# Shaping a minibinder against a MazF family protein

The target is a bacterial MazF family transcriptional regulator: MINFYKYDVVVVKFPFASSIKYKARPAVIISSNIYNDNKRETLLILAISSAIDSKLDFEVELQDWGKAGLLKKSVFKSSIATIEKEFVITKLGTLSNTDINILNKLIETIC

The starting design is a 73-residue minibinder: HKSEEEIVQEAIPEISAKVAEEVKAYGPKGTPLWEEKVREFAREYSAEKVDEYNIKESNGYYLQFMVVEKVFN

Folding the sequences together gives this model.
Amino acid sequence: MINFYKYDVVVVKFPFASSIKYKARPAVIISSNIYNDNKRETLLILAISSAIDSKLDFEVELQDWGKAGLLKKSVFKSSIATIEKEFVITKLGTLSNTDINILNKLIETIC
Amino acid sequence: HKSEEEIVQEAIPEISAKVAEEVKAYGPKGTPLWEEKVREFAREYSAEKVDEYNIKESNGYYLQFMVVEKVFN
């Protein structure tokens, strides 16, 4: 049984995707450990994308994306969602301290 | 030539075998260090395969997931 912690990097079934296995997206858990141990079995996540050529506002590059378990150079996006834990396909890893600081600065900017 | 799906299906057992052998050096199955190393090697070999064959990113994460599952179980 996998426990979910703040700053875990995961692959999730994106909410708009119907039922296809290959519509999986990386994301980071941003909800606190207290929140993650809740009765509703939900998590708050922030989307991660490898599409950095399109420099949209509020996209910030991870420094240690490989250590986090990501397959390609990636960015934090401003897309935040609540998902059920059952939509988490797998855990890839955990953010480095450097990338935690980058993420927290981004969240402070957009919230 | 081989489809992307065929490449992924063949890579799962190939990479899983490599990872299973390499992680023996990191202690008993199921310990935190062992699990960390399984994920690290699964990522490294999956990233190599994705780059070599220009595999679509979602299929790359599927490959990585299946390797971890196979080695864990």

The site combines nonpolar side chains from the target's strands (V11, P26, I89, L92) with a loop, G69 to K72, whose backbone offers hydrogen bonds. The binder lays helix 3 across this surface, with helix 2 alongside. All structures and changes in binding described here come from a computational model, and none has been measured.

## Helices 1 and 2 at the target's loops

What does R43→E, a charge reversal on helix 2, do?

Result: It ranks far lower than the start. The binder's R43 lies against target G66, G69 and L70 and hydrogen-bonds to the backbone of G66 and L70. With glutamate, the binder cannot be placed reliably, plausibly because a carboxylate cannot donate hydrogen bonds to backbone carbonyls.

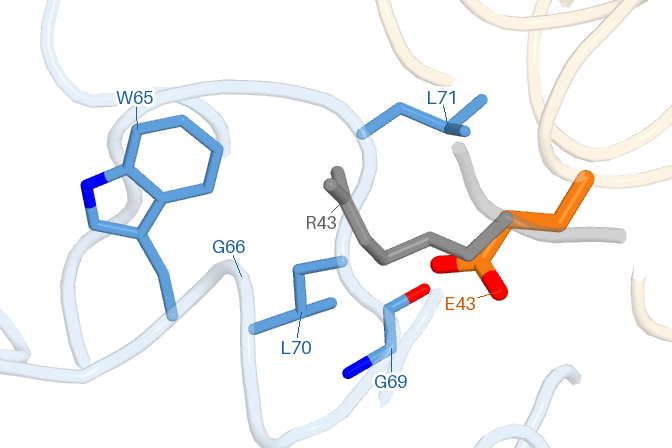
R43→E, with the old side chain in gray, the new one in orange and target residues including G66, G69 and L70 in blue. These views use one predicted model apiece and draw its polar contacts as dashes; some don't hold up in repeat predictions, and the text doesn't count them.

How does shortening an acid on helix 1 with E5→D fare?

Result: The predicted effect is positive, and this becomes the parent sequence, the base for further edits. E5 has no lasting target contact, whereas D5 rests against target K21 and forms a salt bridge. That pairing may contribute, though a new contact alone does not establish a cause.

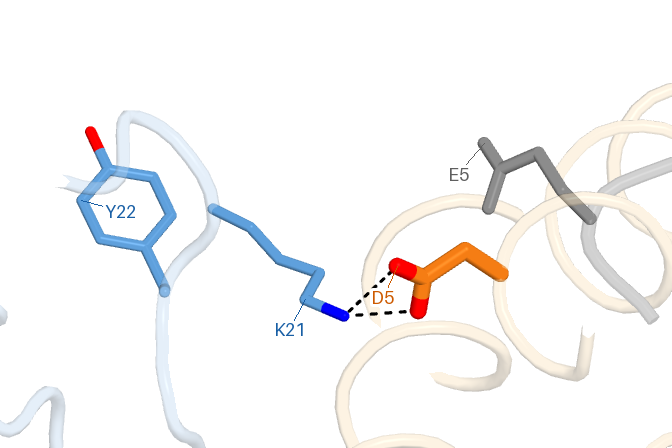
E5→D beside target K21 and Y22.

## Helices 2 and 3 across the site

What follows from Y61→F + Q64→R on helix 3?

Result: The pair is computed to be strongly unfavorable. In the parent sequence, Y61 sits among target V11, P26, L70, L71 and L92 and hydrogen-bonds to the L71 backbone, while Q64 bonds to the backbone of target G69. The variant has no trustworthy placement. The missing hydroxyl, the bulky new charge or both could be responsible.

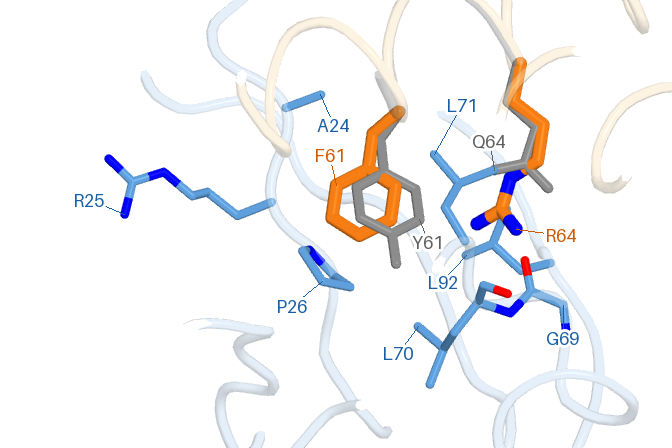
Y61→F + Q64→R laid onto the earlier design's pose, near target P26, G69, L71 and L92.

How does a branched hydrocarbon do in R43→I?

Result: This variant ranks far lower. R43 reaches the backbone of target L70, but with isoleucine the model finds no convincing arrangement. A short, nonpolar side chain probably lacks both the reach and the hydrogen-bond donor that suit this loop.

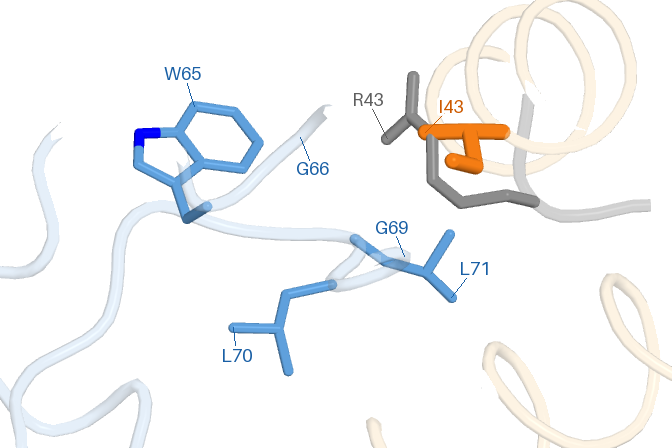
R43→I near target G66, G69 and L70.

What about E57→H + S58→K on helix 3?

Result: The predicted effect is strongly negative. E57 hydrogen-bonds to the side chain and backbone of target S50, and S58 grazes target K23 and A24. After the edits, the binding mode is uncertain. Losing the acid may cost those bonds, and lysine may be repelled by K23, but this round cannot separate the two.

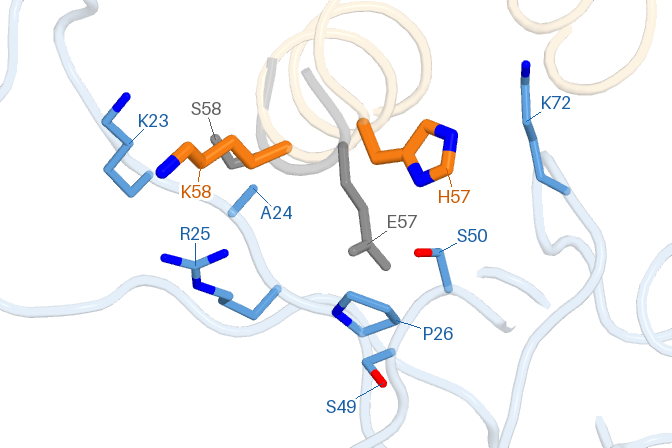
E57→H + S58→K with target K23, A24 and S50.

Where does the neutral, polar edit R43→Q land?

Result: It ranks lower. Glutamine keeps the hydrogen bond to the target's L70 backbone and still touches G66 and G69, but loses arginine's packing against L70. Retaining a donor may explain why it costs less than glutamate or isoleucine.

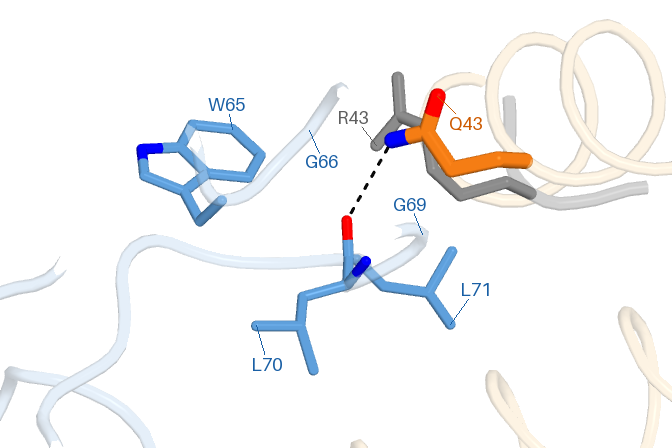
R43→Q alongside target G66, G69 and L70.

What happens with Q64→V on helix 3?

Result: The edit is computed to be unfavorable. Valine still touches target L71 but gives up L92 and the hydrogen bond to G69. The binder's R43 also loses its packing against target G66 and L70. Valine seems too short to span this spot.

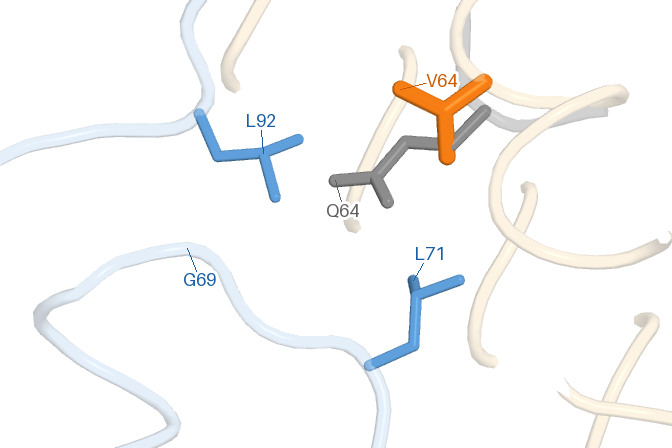
Q64→V with target G69, L71 and L92.

How does R43→I + F65→T, spanning both helices, compare?

Result: It ranks far below the parent sequence. The edits remove the arginine at the target loop and the ring that meets target I89 and T90, and no dependable complex emerges. R43→I is strongly unfavorable alone, so this says little about threonine.

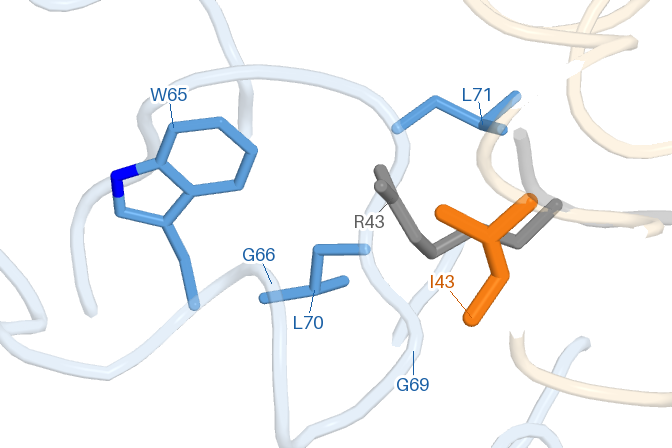
The R43→I edit of this pair, near target G66, G69 and L70.

## The edges near target K21 and K91

What comes of D5→L on helix 1 and R39→E on helix 2?

Result: D5→L + R39→E has a large negative predicted effect. In the parent sequence, D5 pairs with target K21 and R39 hydrogen-bonds to the backbone of target K91. The variant's position is unresolved. An acid near that backbone and its lysine is a plausible problem, though neither edit is isolated.

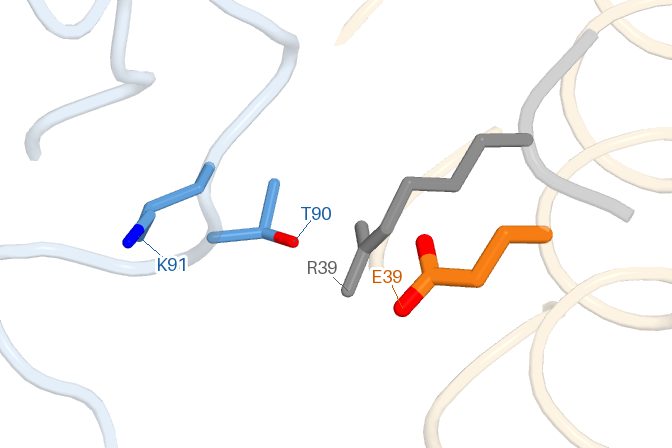
R39→E beside target T90 and K91.

What does a large aromatic side chain do in D5→W?

Result: The ranking is essentially unchanged, and D5 stays. Tryptophan loses the salt bridge to target K21 and finds no regular partner. The bridge therefore looks dispensable, and the contacts leave the earlier gain from E5→D unexplained.

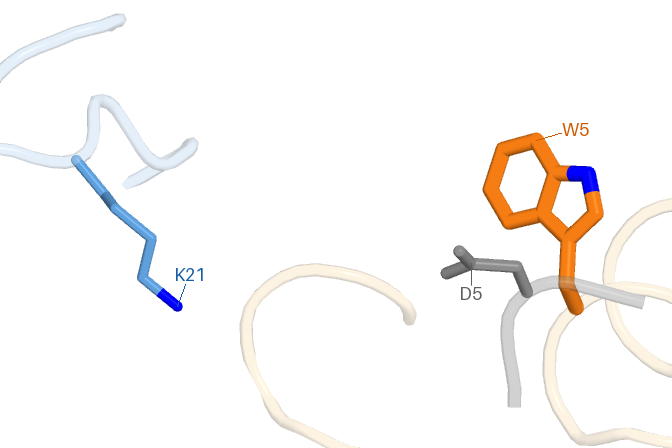
D5→W with target K21.

## Helix 3 along the target's I89 to L92 strand

How do the nonpolar edits Q64→L + V68→I fare?

Result: The pair ranks far higher and becomes the parent sequence. L64 drops the hydrogen bond to target G69 but stays against L71 and L92. I68 brushes target T90, K91 and L92, where valine has no persistent contact. Elsewhere, the binder's R39 gains contact with target L92, its Y61 meets target A24, and its S58 bonds to the A24 backbone. A closer overall fit may be the reason, with the credit undivided between the edits.

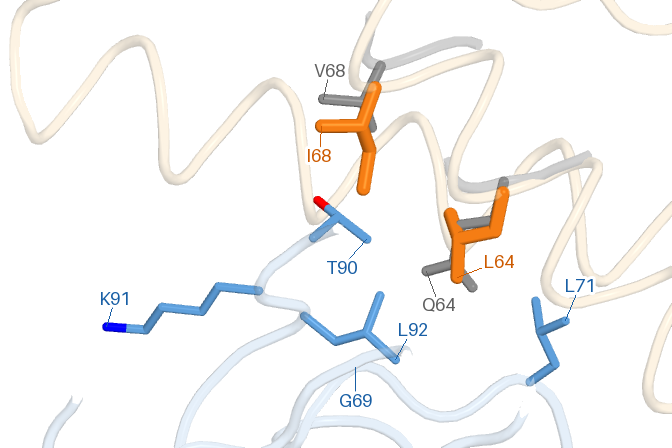
Q64→L + V68→I near target G69, L71, T90 and L92.

What about L64→Q + F65→A, restoring an amide and removing a ring?

Result: This is computed to be favorable, and both edits carry forward. Q64 regains its bond to target G69. A65 touches target V11 and I89, where phenylalanine meets I89 and T90. The binder's I68 now rests on target T90 and its E69 hydrogen-bonds there, although the recent contacts with target A24 disappear and binder R39 nears the like charge of target K91. Removing the ring may let the helix settle against the strand.

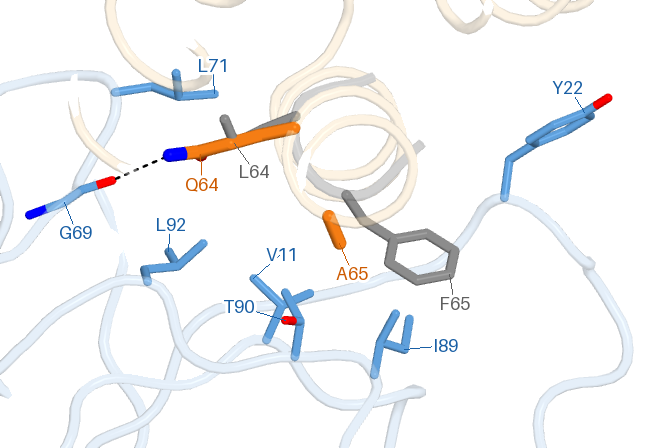
L64→Q + F65→A with target V11, G69, I89 and T90.

What does moving the side-chain branch with I68→L do?

Result: The predicted effect is neutral, so I68 remains. Either isomer lies against target T90. The binder's Y61 gains contact with target A24, while its R39 and E69 lose some packing. The exact branching seems unimportant.

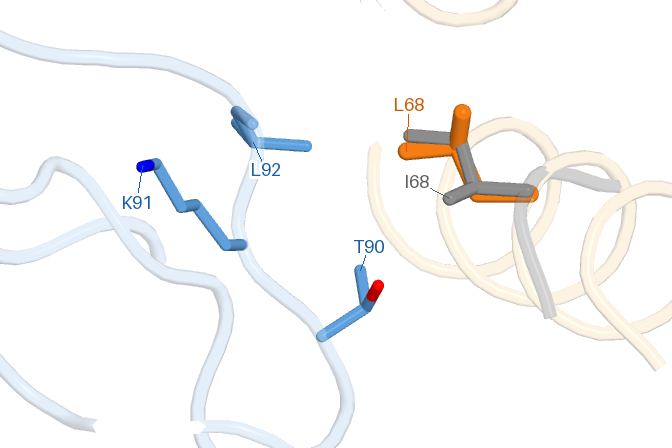
I68→L beside target T90, K91 and L92.

Where does Q64→L + M66→Q land?

Result: It ranks about level with the parent sequence and is not kept. Leucine again touches target L71 and L92 without bonding to G69, and binder position 66 only skims target I89 either way. The binder's Y62 also loses contact with target Y22. Leucine and glutamine appear comparable at 64, which hints that V68→I and F65→A matter in their respective pairs.

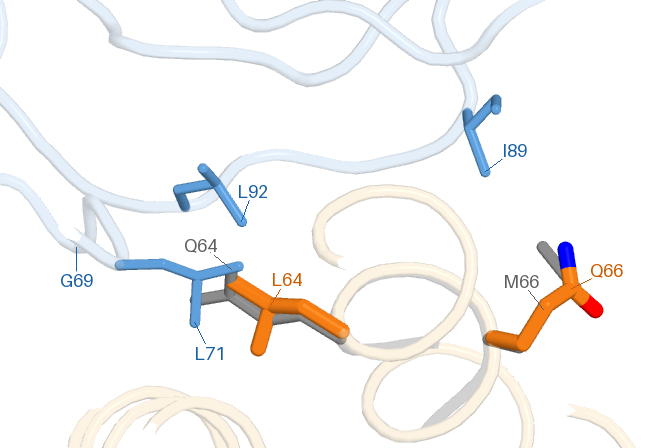
Q64→L + M66→Q near target G69, L71, I89 and L92.

## Around target K91 and L92

What happens with D5→W + R39→V?

Result: The ranking hardly moves, and the parent sequence stands. D5, now against target Y22, gives way to a tryptophan with no stable contact. V39 loses the backbone bond to target K91 and only grazes K91 and L92, while binder R43 slips off target G66. Relief of the repulsion between arginine and K91 may offset these losses.

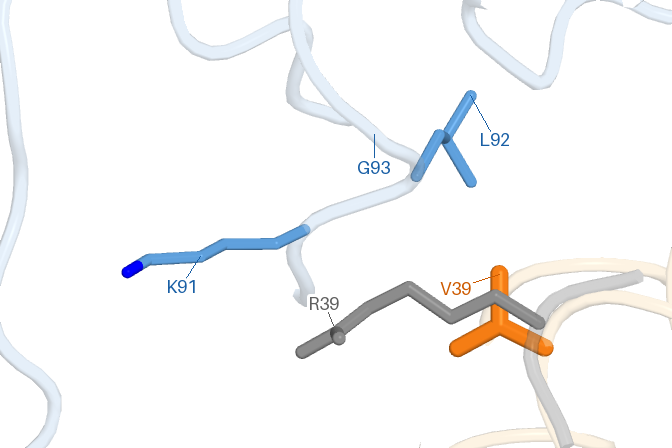
R39→V with target K91, L92 and G93.

How does the aromatic pair R39→W + Y61→F compare?

Result: It ranks lower. W39 preserves the backbone bond to target K91 and the contacts with K91 and L92. F61 keeps tyrosine's nonpolar neighbors but cannot bond to the target's L71 backbone. Meanwhile, binder I68 gains target L92 and binder Y62 loses target Y22. The missing hydroxyl is a reasonable suspect, though Y61→F is never tested alone.

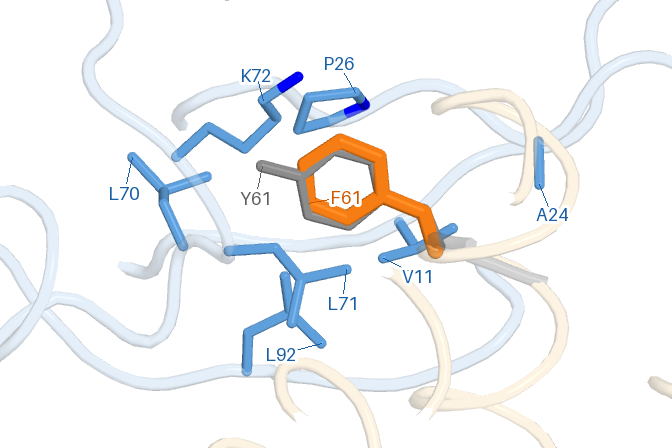
Y61→F among target V11, P26, L70, L71 and L92.

## The interface as a whole

The best design carries E5→D + F65→A + V68→I, ranks far higher than the start and has a confidently predicted interface: HKSEDEIVQEAIPEISAKVAEEVKAYGPKGTPLWEEKVREFAREYSAEKVDEYNIKESNGYYLQAMVIEKVFN

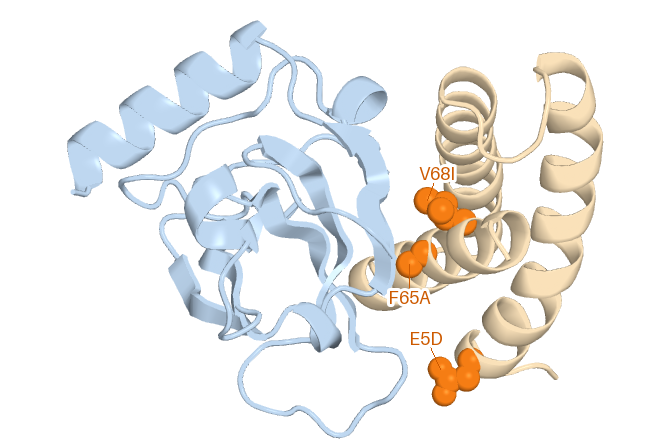
The final complex, with the target in pale blue, the binder in pale orange and the side chains that differ from the start as orange spheres.

The predictions favor a binder that covers the target's nonpolar patch while hydrogen-bonding to the neighboring loop backbone. The clearest case is binder position 43, where arginine's length and donors outrank glutamine and far outrank glutamate or isoleucine. Tyrosine at 61 and glutamate at 57, facing target L71 and S50 respectively, also appear important, though that evidence comes from paired edits. Position 64 suits glutamine or leucine, both long enough to reach target L71 and L92.

Along the target's strand, the favored combination is a small alanine at binder position 65 with isoleucine or leucine at 68. Positions 5 and 39 are more tolerant. The predictions argue against replacing R43 or shortening 64 to valine and, less certainly, against removing the Y61 hydroxyl, placing an acid at 39, or adding positive charge at 58 or 64.